# Shaping a minibinder against a Flavobacteriaceae ATPase

Our target is a Flavobacteriaceae protein annotated as an ATPase, possibly just one domain of it. The site spans strands, loops and helices, with polar residues beside a largely hydrophobic surface.

Target sequence: MEQKTKIKAEEGKQELLITREFNLPVESLYKAYKDKELFAKWMGTNLLDFEFKEYGKYHFETRSPTGDLMFSGKGAFHSLIPNKMIVRTFEMDVFSLPPQLEFLNFKAITGEKSILTMHIIFKSAEIRNELLKKPFTIGFDLAHHRLEAIMNTNK

We start from this 92-residue minibinder: MMSLLELLEELSKNEYNAKEVAEILEDYLEKLEYRVKNGEVDSELAEKQIKMLRDFIAFLKEAVEKGDEGNPWFMVFMAFEEKIKKLEEEFR

Co-folded model of the target and the binder:
């Protein structure tokens, strides 16, 4: 499977840019991030909170079959522009990292293709670089392949 | 016997799927359990690793049943590696 996720991380910066194209209309791509049930499905997580509004909170988790916590993430939405932008904070419990600020920009390429650009700002370049040592783009791309499959199945 | 952290770091550098990772970790778990039973390693750290391994392997097996596209197994794998790293640092 070809990885479609591209990363740009300039040396010495506390930010990174993640870009991925989708074979989806921009409205479908945005809906996958907005709709509680769709978000949980393509992320493969259990949603504890998901208030898609300015200053709404979100919180998701993945548990093992025995009930132990494997992974969790949470944050808050700040600015929402339909089919164009989501601004949110995000933090992951397991990495003990401070919140990061995420600007998700949604653009149509054609009526059936779109592009997501995530601009992520970290507390420091050192924190960003620790995250970059992990192959997180593999997980990011796998989740987005599922997003694409789910949204295309519902056409 | 390489450390659990060293094994996880090696696995994360390769393109193993969830099933392959589960099989490799099951083999490691069996060997670790044997060494603990025979008094060959410090039991406190190893018993914590065994508990965490069993839990993660159970997650991976469930993920395989659901299909790779439908589960976050790789994100969970990275989280597991970090937890093991912190555990091993605690026992230095």
């Amino acid at each position: 499977m070809e990885q479609k996720t591209k990363i740009k991380a300039e040396e010495g910066k506390q930010e990174l840019l993640i870009t991925r194209e989708f074979n989806l209309p921009v409205e479908s791509l945005y809906k996958a991030y907005k709709d509680k049930e769709l978000f949980a499905k393509w992320m493969g997580t259990n949603l504890l909170d998901f208030e898609f509004k300015e200053y709404g909170k979100y919180h998701f988790e993945t548990r093992s079959p025995t009930g132990d916590l494997m992974f969790s993430g949470k944050g808050a939405f700040h600015s929402l522009i339909p089919n164009k932008m989501i601004v949110r904070t995000f933090e992951m419990d397991v990495f003990s990292l401070p919140p990061q600020l995420e600007f998700l920009n949604f653009k149509a390429i054609t009526g059936e293709k779109s592009i997501l650009t995530m601009h992520i700002i970290f507390k420091s370049a050192e924190i960003r670089n620790e995250l970059l040592k992990k192959p997180f783009t593999i997980g990011f791309d796998l989740a987005h392949h599922r997003l694409e499959a789910i949204m295309n199945t519902n056409k | 016997m390489m450390s659990l952290l060293e094994l996880l770091e090696e696995l994360s550098k390769n393109e193993y799927n969830a099933k392959e990772v589960a099989e490799i970790l099951e083999d490691y778990l069996e060997k670790l359990e044997y060494r603990v039973k025979n008094g060959e390693v410090d039991s406190e750290l190893a018993e914590k690793q065994i508990k965490m391994l069993r839990d993660f392997i159970a997650f991976l097996k469930e993920a395989v049943e659901k299909g790779d596209e439908g589960n976050p197994w790789f994100m969970v794998f990275m989280a597991f590696e970090e937890k093991i790293k912190k555990l091993e640092e605690e026992f230095r």

Binder helix 3 lies against the target's Thr62–Met70 stretch, while helix 4 reaches target Phe71, Met92, Val94 and the region around Pro135. The structures are models, so every effect on binding is a prediction rather than a measurement. Each mutant is compared with the working design, the best so far.

## 1. Glu69→Arg

With Glu69→Arg, predicted binding holds steady. This binder loop position only grazes target Arg146 with either side chain, which may be why reversing its charge matters so little. We keep the starting design.

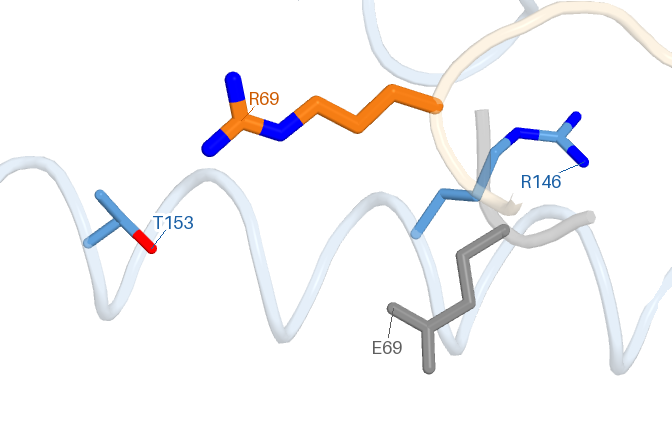
Glu69→Arg near target Arg146 and Thr153, with the old binder overlaid on the new pose: old side chain gray, new one orange, target residues blue. Throughout, dashed lines are the polar contacts of just the one model drawn; the text follows the consensus of the predictions, so the two can differ.

## 2. Val76→Ala

With the working design as the baseline, Val76→Ala raises predicted affinity. On helix 4, valine rests against target Thr62 and Met70. Alanine meets target Phe71 instead, and binder Pro72 now reaches that ring too. A smaller side chain probably lets the helix settle more comfortably. We carry Ala76 forward.

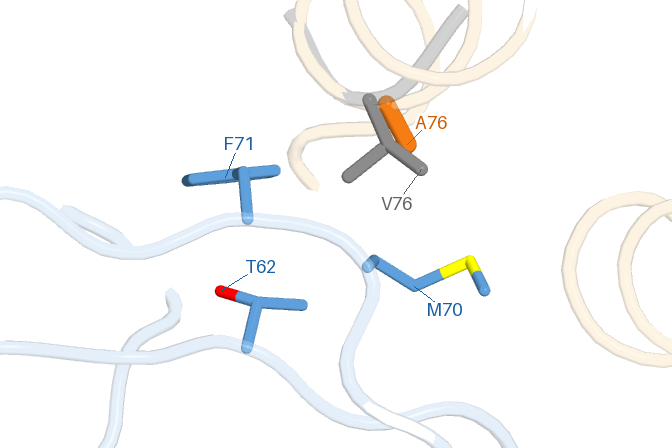
Val76→Ala with target Thr62, Met70 and Phe71.

## 3. Glu62→Asp + Glu69→Met

In the Glu62→Asp + Glu69→Met mutant, modeled recognition of the target is poorer. The shorter acid on helix 3 still touches target Pro65, and the loop methionine merely brushes target Arg146. These contacts don't explain the loss, and we keep neither substitution.

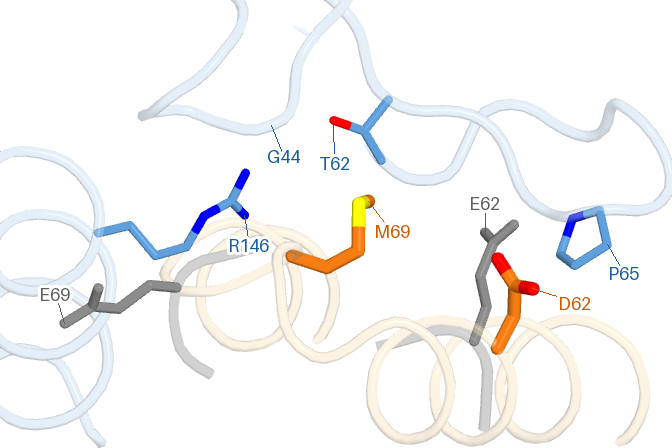
Glu62→Asp + Glu69→Met near target Pro65 and Arg146, with the old binder overlaid on the new pose.

## 4. Phe74→Val

Let's talk about Phe74→Val. It leaves predicted binding about the same. The phenylalanine on helix 4 covers target Pro135, Ile138 and Gly139. Valine gives up Ile138, while binder Met78 picks up target Lys134. The ring seems dispensable here, but the working design stays as it is.

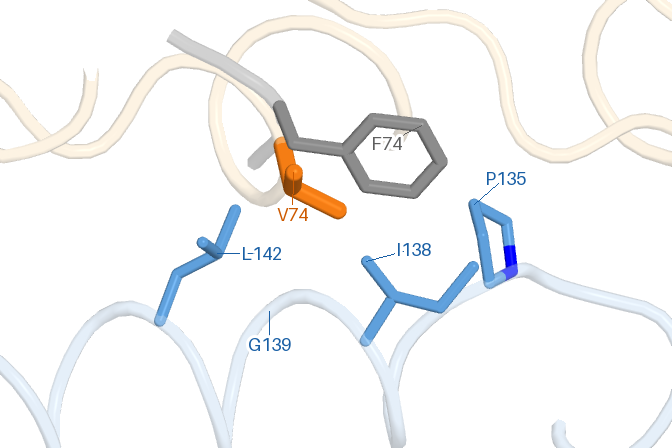
Phe74→Val with target Pro135, Ile138, Gly139 and Leu142.

## 5. Ala76→Ser + Met78→Tyr

With Ala76→Ser + Met78→Tyr, predicted binding weakens sharply. Serine brings a hydroxyl against target Met70 and Phe71. Tyrosine keeps methionine's contact with target Pro135 but trades Phe136 for Lys134, and binder Glu82 loses its salt bridge to that lysine. Either polar group could be costly on this greasy surface; we can't separate them, and both are dropped.

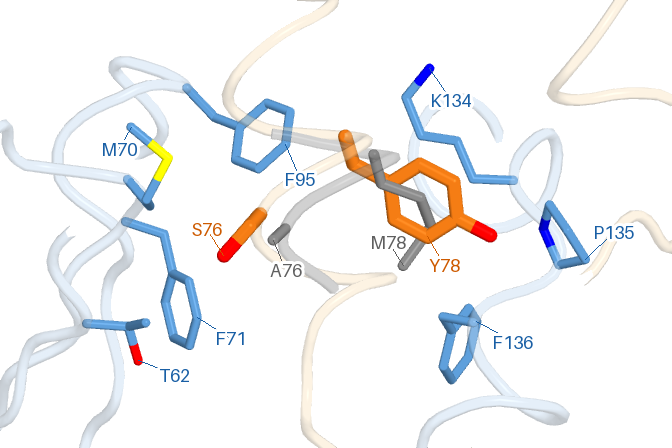
Ala76→Ser + Met78→Tyr with target Met70, Phe71, Lys134, Pro135 and Phe136.

## 6. Asp55→Ser + Met78→Ile

Against the working design, Asp55→Ser + Met78→Ile raises computed affinity. On helix 3, Asp55 hydrogen-bonds to target Ser64 and Thr66 but sits close to another negative charge, target Asp68. Serine keeps both bonds and adds one to that aspartate. On helix 4, isoleucine retains target Pro135 and Phe136 and adds Lys134. Relieved repulsion and snugger packing are both plausible, so neither substitution gets sole credit. Both join the working design.

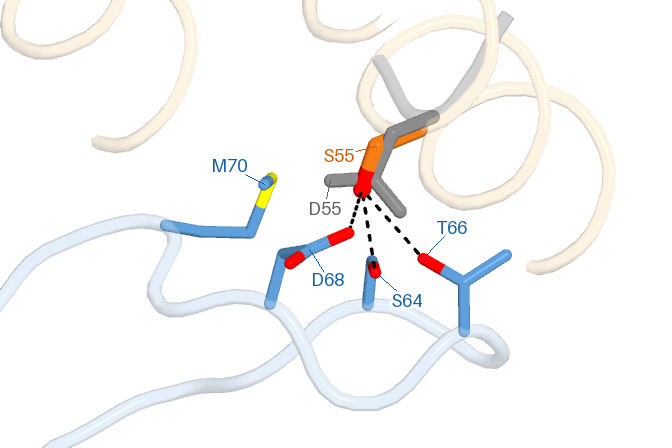
Asp55→Ser with target Ser64, Thr66, Asp68 and Met70.

## 7. Met75→Phe

In the Met75→Phe mutant, predicted recognition is intact. Methionine reaches from helix 4 to target Phe71, Met92, Phe136 and Gly139. The ring exchanges Met92 for Phe140 and keeps the rest, suggesting that this patch accepts either large hydrophobic side chain. Met75 stays.

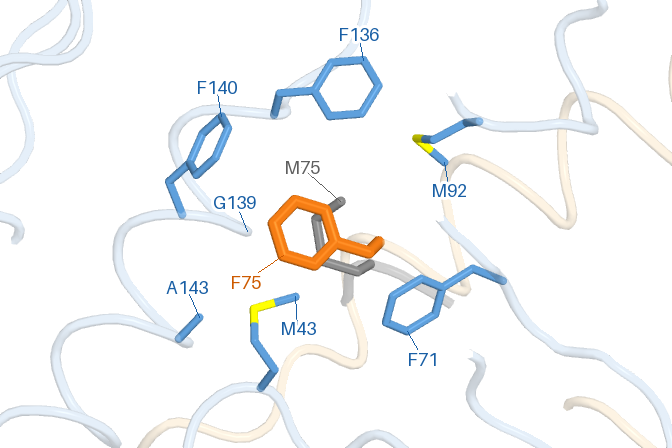
Met75→Phe with target Phe71, Met92, Phe136, Gly139 and Phe140.

## 8. Phe56→Tyr

Now consider Phe56→Tyr. It makes no real difference to predicted binding. Either ring on helix 3 only skims target Met70, so the added hydroxyl presumably has little to gain or disturb. We retain Phe56.

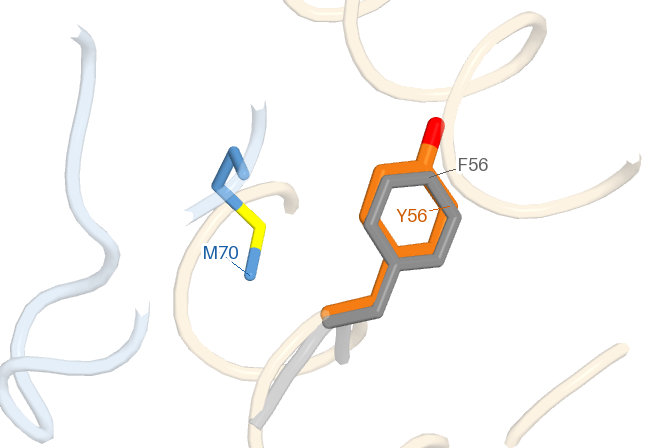
Phe56→Tyr beside target Met70.

## 9. Pro72→Glu

With Pro72→Glu, modeled binding weakens. Glutamate preserves this loop position's contacts with target Gly44 and Phe71 and even forms a salt bridge to target Arg146. However, binder Glu82 loses its bridge to target Lys134. Proline's rigidity just before helix 4 may be worth more than the new charge pair, and Pro72 remains.

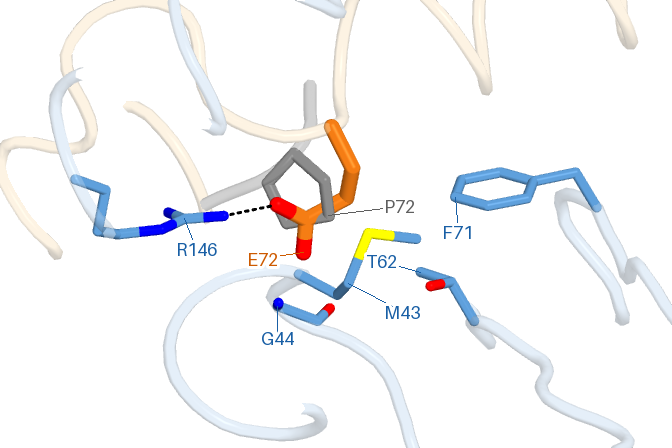
Pro72→Glu with target Gly44, Phe71 and Arg146.

## 10. Asn71→Leu + Lys83→Arg

Relative to the working design, Asn71→Leu + Lys83→Arg lowers predicted affinity. Like asparagine, the loop leucine makes only glancing contacts. On helix 4, Lys83 hydrogen-bonds to the backbone of target Leu69 and Met70; arginine keeps only the Met70 bond, though it still lies against target Val94. Binder Ala76 also loses target Phe71. Either substitution could be responsible, and neither is kept.

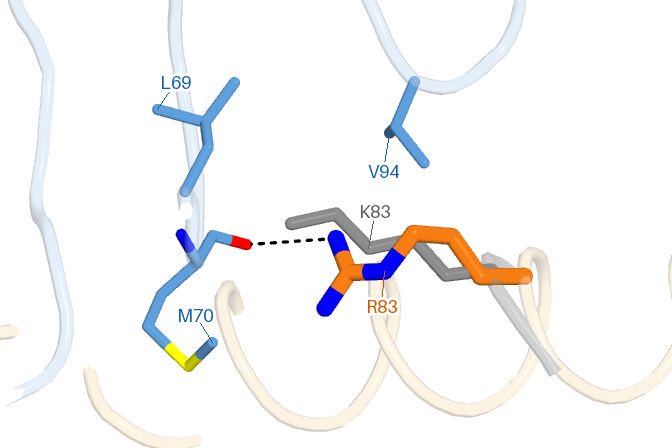
Lys83→Arg with target Leu69, Met70 and Val94.

## 11. Ala76→Leu

In the Ala76→Leu mutant, predicted recognition is far poorer. Leucine touches target Thr62 and Met70 as well as Phe71, but its neighbors pay: binder Phe59 loses target Thr62, and binder Pro72 loses target Gly44 and Phe71. The extra bulk appears to prop the surfaces apart. Ala76 stays.

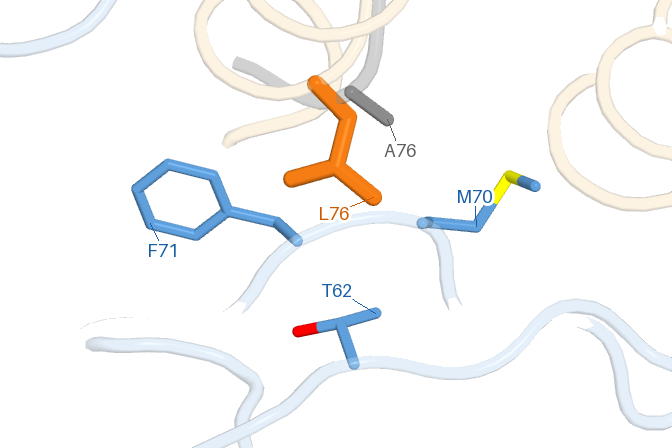
Ala76→Leu with target Thr62, Met70 and Phe71.

## 12. Phe74→Val

Let's return to Phe74→Val, now alongside Ser55 and Ile78. It helps predicted binding. Phenylalanine here touches target Pro135, Ile138 and Leu142, whereas valine sits on Pro135 and Gly139. Binder Phe59 gains target Arg63 and Pro65, and the backbone of binder Asn71 hydrogen-bonds to target Arg146, although the Glu82 salt bridge goes.

Trimming the ring may let the binder seat better. The same substitution was neutral earlier, so its value apparently depends on the surrounding design. We carry Val74 forward.

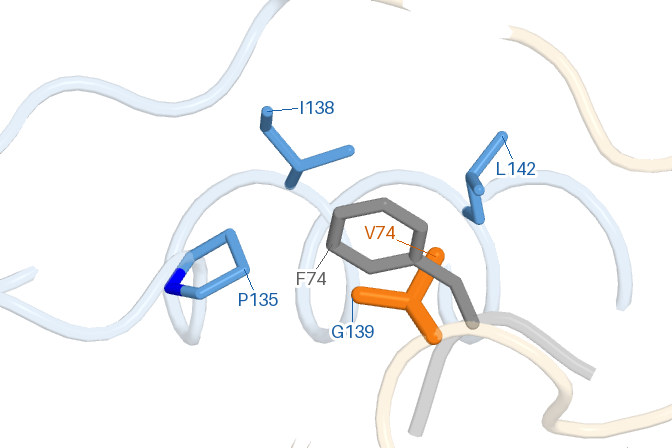
Phe74→Val with target Pro135, Ile138, Gly139 and Leu142.

## 13. Ser55→Arg

With Ser55→Arg, predicted binding falls steeply. Arginine forms a salt bridge with target Asp68 but gives up serine's hydrogen bonds to target Ser64, Thr66 and Asp68. Binder Ala58 and Phe59 also come away from target Pro65. This loop seems to prefer a compact hydrogen-bonding partner to a long, oppositely charged one. We keep Ser55.

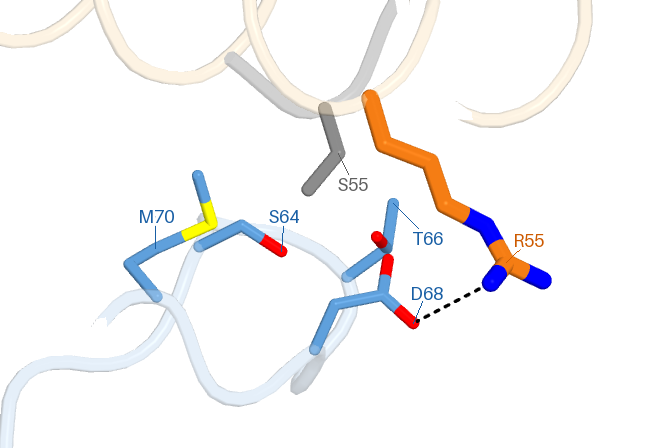
Ser55→Arg with target Ser64, Thr66, Asp68 and Met70.

## 14. Asp68→Arg + Glu69→Asn

Taking the working design as the baseline, Asp68→Arg + Glu69→Asn greatly lowers predicted affinity. Both binder loop positions just brush target Arg146, before and after. Yet the binder shifts, losing Asn71's bond to that arginine and Phe59's contacts with target Arg63 and Pro65. Removing two acids and adding a positive charge near Arg146 may be unfavorable, though such faint contacts can't settle it. Both are discarded.

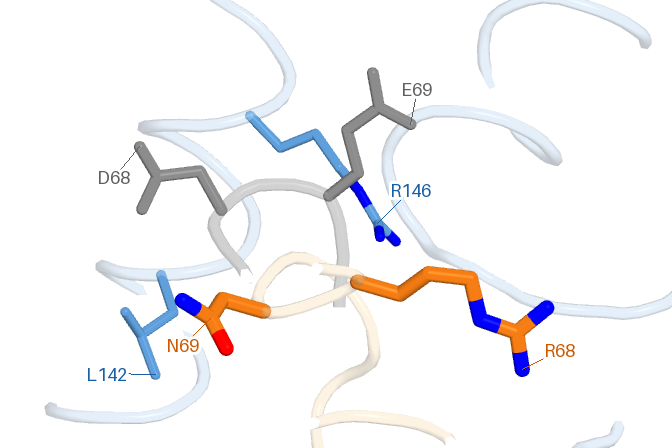
Asp68→Arg + Glu69→Asn near target Leu142 and Arg146, with the old binder overlaid on the new pose.

## 15. Met75→Arg + Ala76→Leu

In the Met75→Arg + Ala76→Leu mutant, modeled recognition is much poorer. The binder moves, and neither position keeps a stable contact, abandoning target Phe71, Met92 and Phe136. A charge should suit that hydrophobic patch badly, but leucine was already damaging alone, so arginine's share is unknown. We take neither.

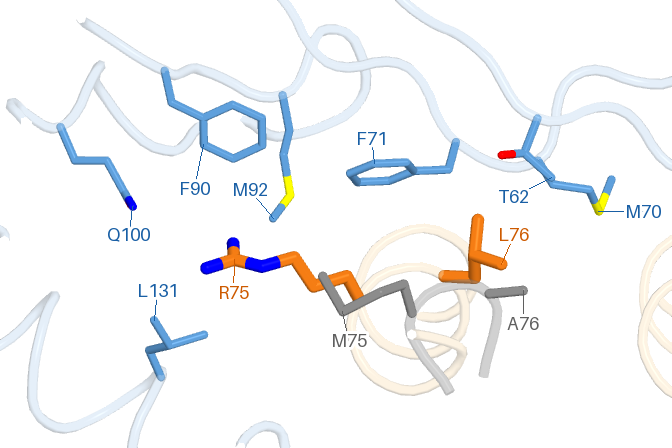
Met75→Arg + Ala76→Leu with target Thr62, Met70, Phe71 and Met92.

## 16. Ala76→Leu

Let's look at Ala76→Leu by itself, now with Val74 present. It badly hurts predicted binding. Leucine again adds target Thr62 and Met70, while binder Phe59 loses target Arg63, Pro65 and Met70. Crowding remains the likely reason, and we hold on to alanine.

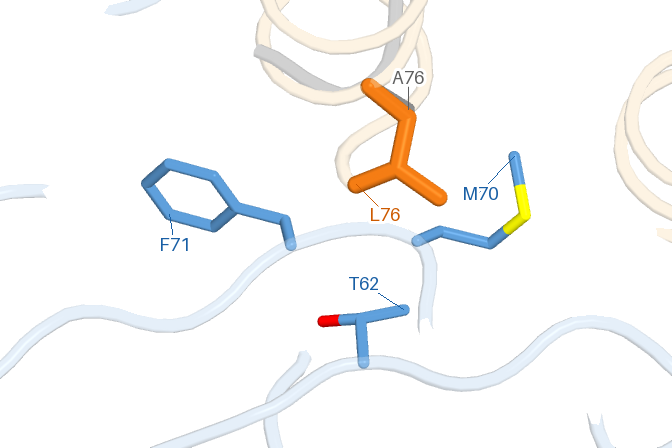
Ala76→Leu with target Thr62, Met70 and Phe71.

## 17. Ala58→Pro

With Ala58→Pro, predicted binding weakens greatly. Alanine rests against target Pro65, but the mutant has no reliable modeled placement, so we can't describe its contacts. Proline lacks the backbone hydrogen a helix needs and may distort helix 3. Ala58 stays.

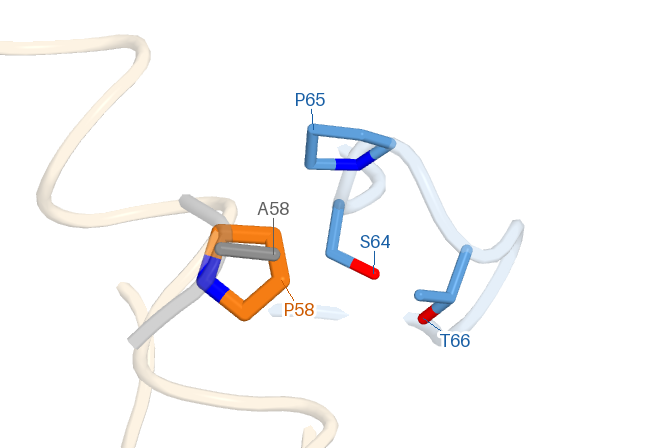
Ala58→Pro near target Ser64, Pro65 and Thr66, with the mutant overlaid on the earlier design's pose.

## 18. Ile78→Lys

Compared with the working design, Ile78→Lys sharply lowers predicted affinity. Isoleucine nestles among target Phe95, Lys134, Pro135 and Phe136. Lysine keeps only Phe95 of these and reaches target Leu131, hydrogen-bonding to its backbone. That bond probably can't repay the lost hydrophobic packing, so we retain Ile78.

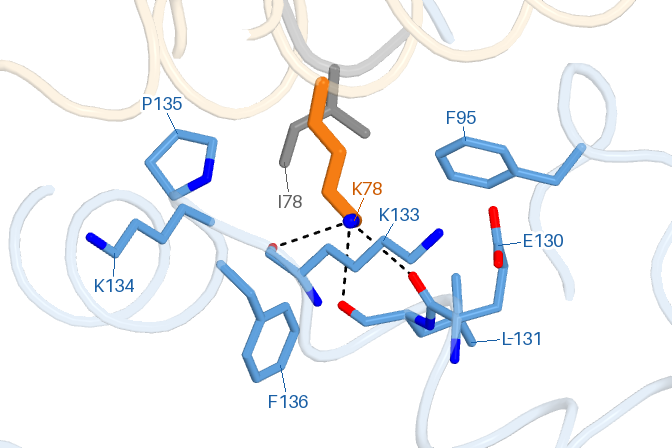
Ile78→Lys with target Phe95, Leu131, Lys134, Pro135 and Phe136.

## What the target wants

The best design is mutant 12, which carries Asp55→Ser + Phe74→Val + Val76→Ala + Met78→Ile. Its modeled interface is confident, and it is predicted to bind far better than the start.

Final sequence: MMSLLELLEELSKNEYNAKEVAEILEDYLEKLEYRVKNGEVDSELAEKQIKMLRSFIAFLKEAVEKGDEGNPWVMAFIAFEEKIKKLEEEFR

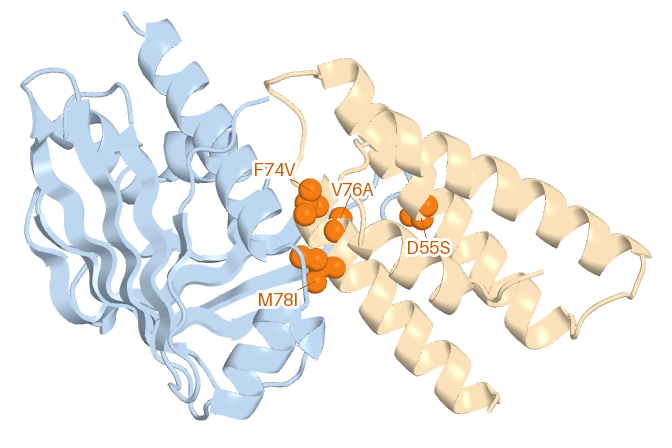
The final complex, with the target pale blue, the binder pale orange and side chains that differ from the start as orange spheres.

On helix 4, the predictions favor hydrophobic side chains of carefully matched size. Binder position 76 does best with alanine against target Phe71, while 75 accepts methionine or phenylalanine beside target Phe71 and Phe136. Valine at 74 and isoleucine at 78 suit the surface around target Pro135. Farther along, binder Ala79, Glu82, Lys83 and Lys86 gather around target Val94, with the lysines bonding to target backbone.

On helix 3, the models favor a small hydrogen-bonding residue at 55, facing target Ser64, Thr66 and Asp68, though serine's gain came together with Ile78. Binder Ala58 and Phe59 hold the region around target Pro65, and Pro72 is worth keeping in the following loop.

The predictions argue against bulk at binder position 76, arginine at 55, lysine at 78 and proline at 58, and they urge caution about stripping both acids from 68 and 69. Above all, they favor a close fit across both helices over a new salt bridge or extra contact that displaces its neighbors.